# Side-chain changes in a minibinder against an Actinomycetota toxin

A tryptophan at the end of a strand, with another immediately beside it, marks the binding site on this toxin from Actinomycetota. The binder is a helical miniprotein of 86 residues. All structures and binding effects described here are predicted, and none has been measured.

Target sequence: MGVVNDEPIILESAHRHGASEADMLHALRFATHHVSQSDDLVMFIGPDATGAPVEVGVVAWWGGELAVVHALRPARTKYLR

Starting binder: SVSRVEHRVMTMILAEMAKELLGPEAGEKVYELGLKANPEHVAEDYRAVQEIKKNEEDPDERELKLATLLAKILRDLVAEYRAANQ

A model of the two together, with the target as the first chain:
């Protein structure tokens, strides 16, 4: 059920809340749903390896890649509804 | 109207924010490309950054919005540079 299979670029802001890159990648690979927060930001919601919900914010990068700008473990309740 | 001094200062501020939020390579690119960009576009970007700072009081949401905007700013600067150098 995952929606992102290529490894994204992990940006500095993505580390702010202590989620590991492994948590981010697992959540993206096995994302259960996503929310378009703006024209430029999609929030993916998926589990880490333990099953805890993680929110991962993804943007387009200047070279055409995808980049993670945000990750939060556990995901905020507004994304679990 | 955007003066030469304003253009340089706004570019420097955007570049420092990009470095802090996206990483040093991004900061360096915003600085380099911002100086070459249309000053009015840089000013528009700067104003958008200032609007987020003014309007978003939750620091975590503010940071997310700023990082998202700066990623778009960098993408737009690269596109502008490429268009100018065809």
């Amino acid at each position: 059920m995952g929606v992102v299979n290529d490894e994204p670029i992990i940006l500095e802001s993505a580390h702010r809340h202590g989620a590991s890159e492994a948590d981010m990648l697992h959540a993206l690979r096995f994302a259960t749903h996503h929310v378009s927060q703006s024209d430029d930001l999609v929030m993916f919601i998926g589990p880490d390896a333990t099953g805890a919900p993680v929110e991962v914010g993804v943007v387009a990068w200047w070279g055409g890649e995808l980049a993670v700008v945000h990750a939060l473990r556990p995901a905020r309740t507004k994304y679990l509804r | 109207s955007v003066s030469r001094v304003e253009h340089r200062v706004m570019t420097m501020i955007l570049a420092e924010m990009a470095k802090e939020l996206l990483g040093p390579e991004a900061g360096e690119k915003v600085y380099e490309l911002g100086l070459k960009a249309n000053p009015e576009h840089v000013a528009e970007d700067y104003r958008a950054v200032q609007e987020i700072k003014k309007n978003e009081e939750d620091p975590d949401e503010r940071e997310l919005k700023l990082a998202t905007l700066l990623a778009k700013i960098l993408r737009d600067l690269v596109a502008e540079y490429r268009a100018a150098n065809q």

Binder helix 4 supplies most of the starting interface, running from the target's Arg76 and Lys78 to its Trp61 and Trp62.

## G23Y/A26Y/A71D

Binder Gly23 grazes target Glu12, Ala26 rests on Trp61, and Ala71 lies against Val59 and Trp61. In the starting design, these changes appear highly unfavorable to predicted binding. No reliable complex emerges. Burying a charge at position 71 is a plausible cause, although either tyrosine could also crowd the site.

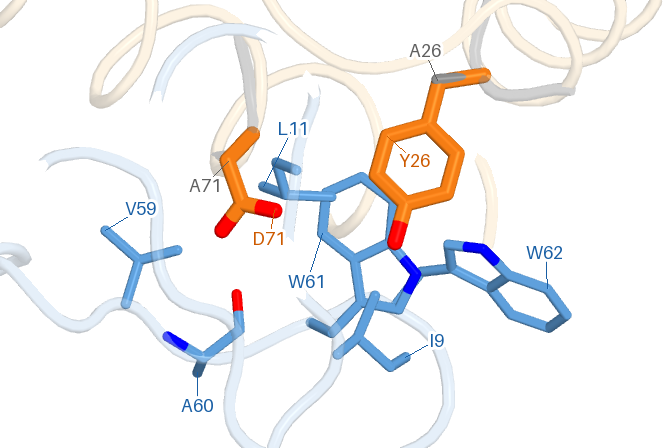
A71D and A26Y overlaid on the earlier pose near target Val59 and Trp61, with old side chains gray, new ones orange and target residues blue. In every panel, a dashed line is a polar contact in that particular model; only those that persist from model to model count as bonds in the text.

## E20K/L22F

Binder Glu20 brushes target Glu12, and Leu22 contacts Trp61. The mutant's predicted affinity roughly matches that of the starting design, which is retained. Phe22 reaches target Leu11 as well as Trp61, but binder Ala26 leaves Trp61 and Leu21 loses a hydrogen bond to Ser13, so gains and losses may cancel.

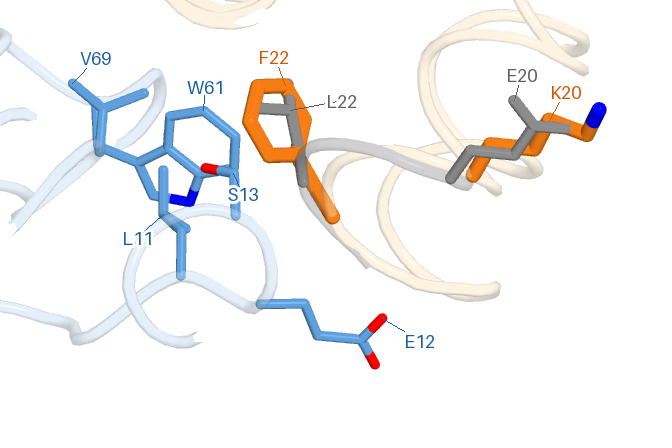
L22F and E20K beside target Leu11, Glu12 and Trp61.

## T68F/K72Y/V78W

Binder Thr68 touches target Asp40 and Val59, Lys72 touches Asp40, and Val78 meets Trp62. Next to the starting design, this mutant is predicted to bind far worse. Its placement is uncertain, perhaps because this helix face cannot accommodate all the added aromatic bulk.

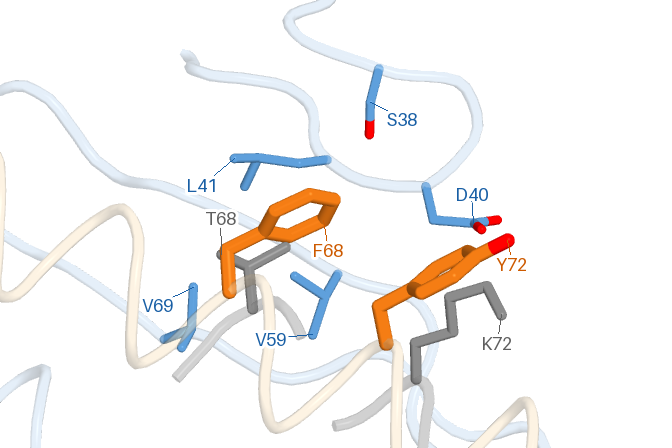
T68F and K72Y near target Asp40, Leu41 and Val59.

## D60I/A67S/R82E

Binder Asp60 lies against target His17, while Ala67 only skims Ser13 and Val69, and Arg82 skims Trp62. The changes appear highly favorable to predicted binding, and the mutant becomes the best design so far. Ile60 meets target Leu72, Ser67 hydrogen-bonds to Ser13, and Glu82 makes no lasting contact. Binder Glu63 also gains a hydrogen bond to His17, and Arg75 reaches Trp61. Both hydrophobic and polar gains probably help, but their shares cannot be separated.

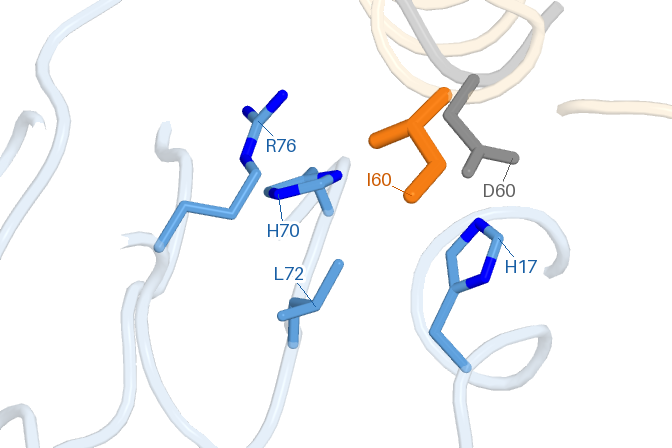
D60I near target His17 and Leu72.

## E61D/R75Q

Binder Glu61 forms salt bridges with target Arg76 and Lys78. Binder Arg75 pairs with Asp40, hydrogen-bonds to the Ala60 backbone, and lies along Ala60 and both tryptophans. Modelled affinity decreases relative to the best design so far. Asp61 keeps the salt bridges, whereas Gln75 retains only packing against Ala60, making the lost arginine the likelier cause.

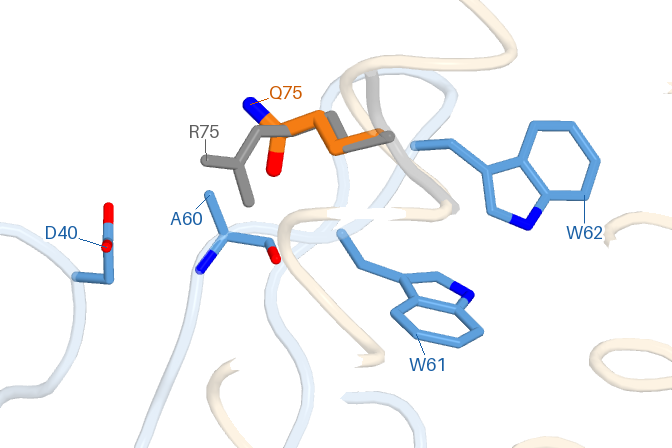
R75Q beside target Asp40, Ala60, Trp61 and Trp62.

## Y31H

Binder Tyr31, in helix 2, has no persistent contact with the target. Next to the best design so far, the mutant is predicted to bind better, and Y31H is carried forward. His31 also stays off the target, so contacts do not explain the gain.

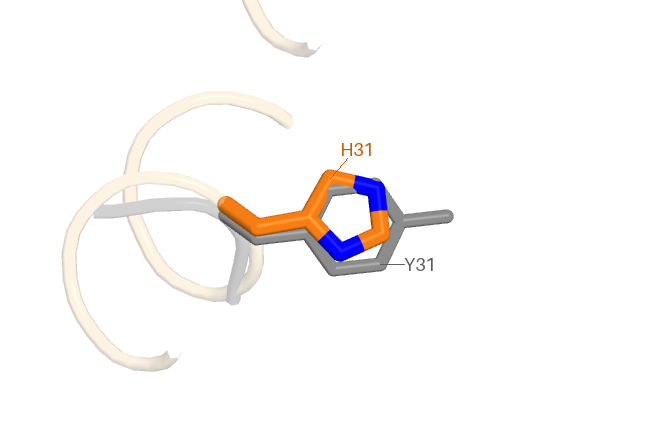
Y31H, with no target residue close enough to draw.

## G23Y/E63W/R75V

Binder Gly23 sits in a loop by target Glu12. Binder Glu63 forms a salt bridge with Arg16 and a hydrogen bond with His17, while Arg75 engages Asp40, Ala60 and the tryptophans. These changes seem strongly unfavorable to computed binding. No dependable binding mode remains, possibly because salt bridges are removed at well-separated points on helix 4.

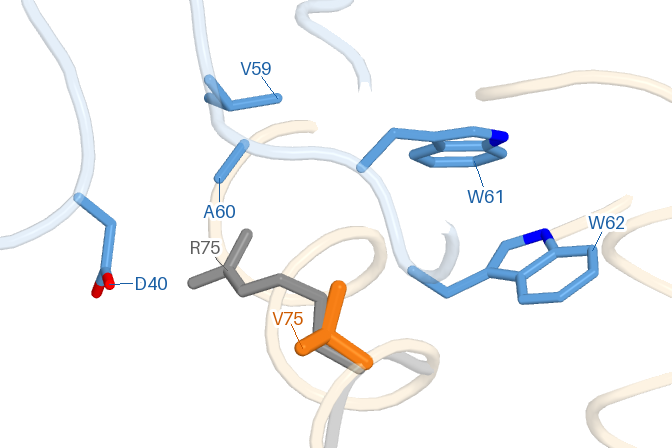
R75V overlaid on the earlier pose near target Asp40, Ala60 and Trp62.

## L21N/L64M/R75H

The backbone of binder Leu21 hydrogen-bonds to target Ser13, Leu64 sits against Leu41 and His70, and Arg75 spans Asp40, Ala60 and the tryptophans. Predicted affinity falls sharply relative to the best design so far. Asn21 and Met64 preserve their predecessors' contacts, but His75 touches only Trp62. Short and mostly neutral, histidine is probably a poor substitute here, though the other changes may contribute.

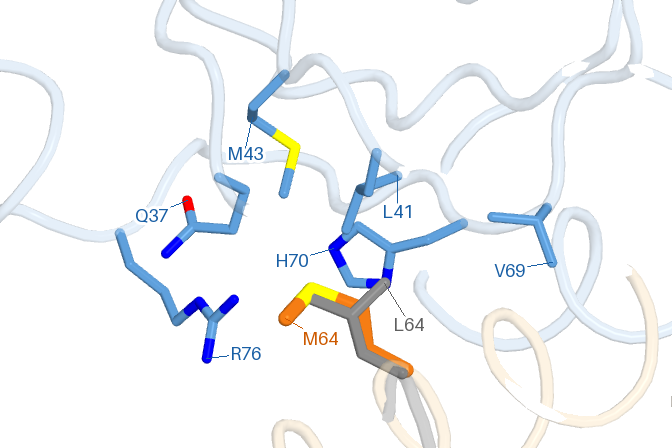
L64M among target Leu41, Met43 and His70.

## E63D

Binder Glu63 lies along target Arg16, pairs with its charge and hydrogen-bonds to His17. Next to the best design so far, the mutant is expected to bind far worse. Asp63 keeps only the salt bridge. Binder Glu20 loses a backbone hydrogen bond to Arg16, although Leu21 gains contact with Arg16 and Thr68 with Asp40. Since charge is unchanged, side-chain reach appears to matter.

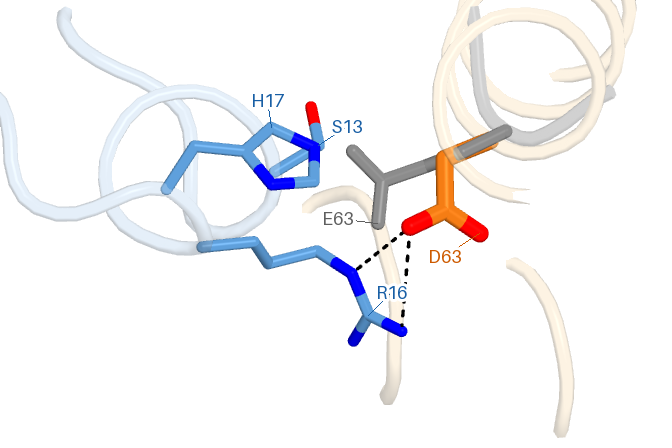
E63D beside target Ser13, Arg16 and His17.

## E61Y/L74V

Binder Glu61 pairs with target Arg76 and Lys78, and Leu74 contacts both tryptophans. The changes appear very unfavorable to predicted binding. Tyr61 trades the salt bridges for contact with target Tyr79 and Leu80. Val74 still touches the tryptophans, but binder Arg75 leaves Trp62. Lost charge pairing may be responsible, along with looser packing around valine.

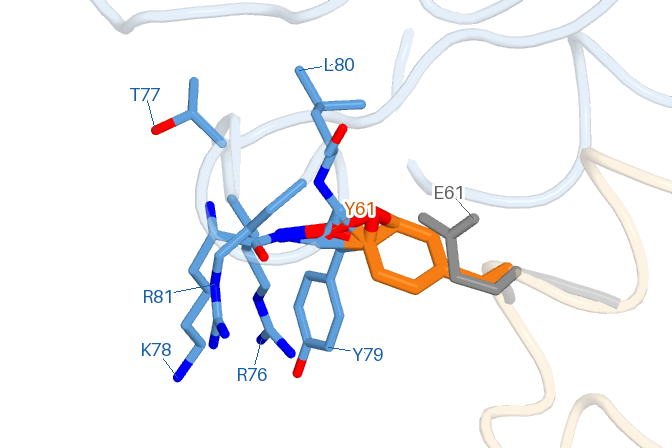
E61Y near target Arg76, Lys78, Tyr79 and Leu80.

## V5A

Binder Val5, in helix 1, makes no sustained target contact. Computed affinity is about level with the best design so far, and the mutant is set aside. Ala5 likewise lies outside the interface, and a new contact between binder Thr68 and target Asp40 brings no evident benefit.

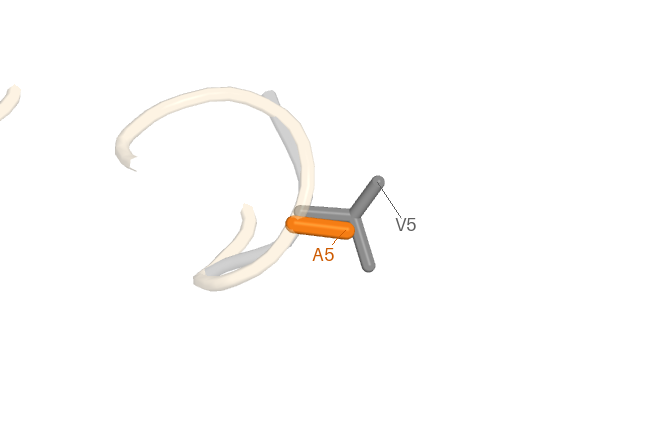
V5A, with no target residue near enough to show.

## K29V/I60Q

Binder Lys29 leans on target Trp62, and Ile60 on Leu72. Compared with the best design so far, this mutant is predicted to bind much worse. Val29 loses Trp62, Gln60 only grazes its neighbors, and binder Ala26 leaves Trp61. The lost nonpolar packing probably outweighs new contacts from binder Leu22 to Leu11 and Glu12.

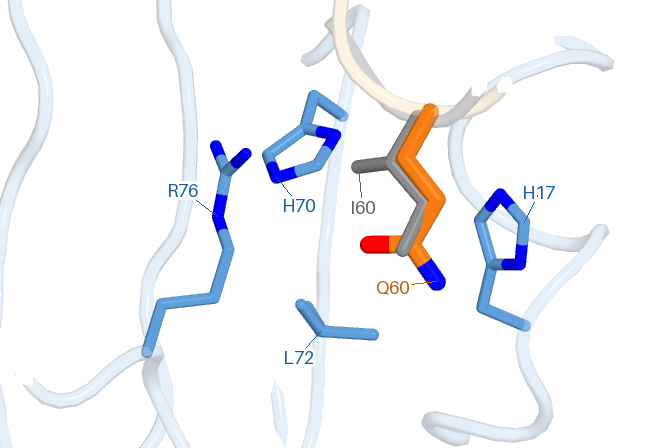
I60Q near target His17, Leu72 and Arg76.

## E20D/E61K/E63D

Binder Glu20 makes a backbone hydrogen bond to target Arg16, Glu61 pairs with Arg76 and Lys78, and Glu63 holds Arg16 and His17. The combination seems highly unfavorable to modelled binding. The binder cannot be placed with confidence. Lys61 would face positive charges, likely compounding the cost of E63D.

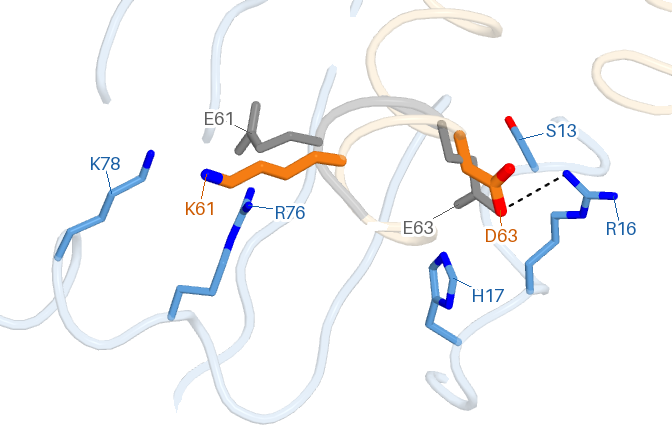
E63D and E61K near target Arg16, His17, Arg76 and Lys78.

## K29A/L64I

Binder Lys29 contacts target Trp62, and Leu64 contacts Leu41 and His70. Predicted affinity drops far below that of the best design so far. Ala29 falls short of Trp62, Ile64 keeps only His70, and binder Ala26 leaves Trp61. Despite gains elsewhere, truncation at position 29 and altered branching at 64 may each loosen the fit.

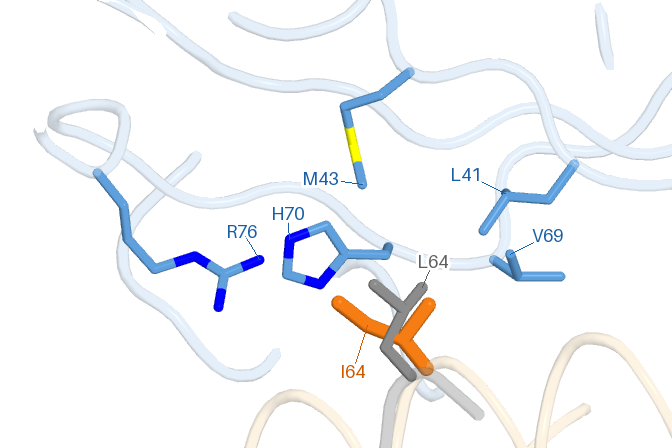
L64I among target Leu41, Met43 and His70.

## V5A/I13G

Neither Val5 nor Ile13 of binder helix 1 touches the target consistently. Next to the best design so far, the mutant is predicted to bind better, and both changes are kept. The new residues also lack stable contacts. Because V5A alone is about neutral, I13G or the pairing likely accounts for the gain, for reasons the contacts do not reveal.

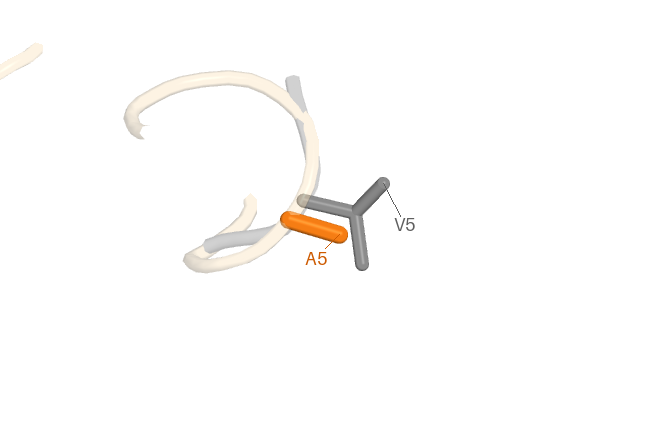
V5A, with no target residue within drawing range.

## L22Y/S67D/K72Q

Binder Leu22 rests on target Trp61, Ser67 hydrogen-bonds to Ser13, and Lys72 lies against Asp40. These changes appear strongly unfavorable to predicted binding. Tyr22 adds target Leu11, and Asp67 keeps Ser13 while meeting Val69, but Gln72 nearly leaves Asp40. Binder Glu20 and Leu21 each lose a backbone hydrogen bond, and Ala26 leaves Trp61. These losses, and a carboxylate against nonpolar Val69, could all contribute.

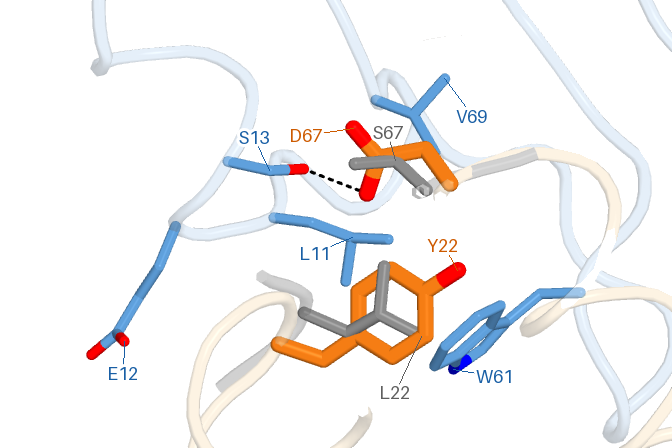
L22Y and S67D near target Leu11, Ser13, Trp61 and Val69.

## V5A/I13G/Y31H/D60I/A67S/R82E

The best design overall carries these changes. Its interface is modelled with confidence, and it is predicted to bind far better than the starting design.

Final binder: SVSRAEHRVMTMGLAEMAKELLGPEAGEKVHELGLKANPEHVAEDYRAVQEIKKNEEDPIERELKLSTLLAKILRDLVAEYEAANQ

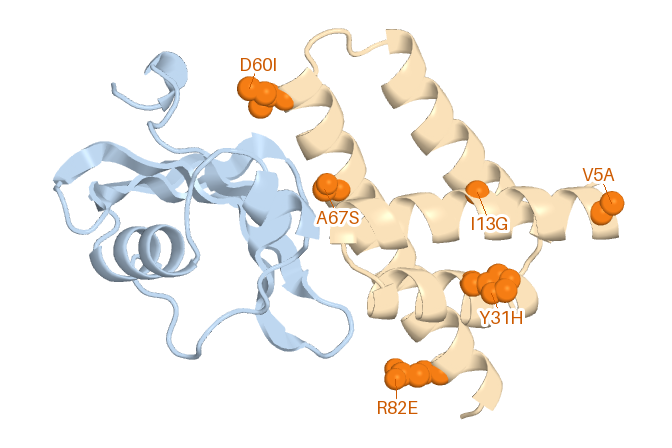
The final complex, with the target pale blue, the binder pale orange and changed side chains as orange spheres.

## What the predictions favor

Around target Trp61 and Trp62, the predictions favor close aliphatic packing from binder Leu22, Ala26, Lys29, Ala71, Leu74 and Val78. Arginine suits binder position 75, where it links the tryptophans with target Asp40 and the Ala60 backbone. Every mutant replacing it fares worse, though each carries other changes.

Along the rest of helix 4, the favored pattern is isoleucine at 60 for target Leu72, an acid at 61 for Arg76 and Lys78, and leucine at 64 for Leu41 and His70. Serine at 67 complements target Ser13, and lysine at 72 sits by Asp40. These preferences rest on combined changes, whereas the advantage of glutamate over aspartate at 63, facing Arg16 and His17, is seen in isolation.

The predictions argue against shortening the side chains at binder positions 63 and 75, placing charge against nonpolar patches, setting a positive residue opposite target Arg76 and Lys78, and loading the contact face of helix 4 with aromatic rings.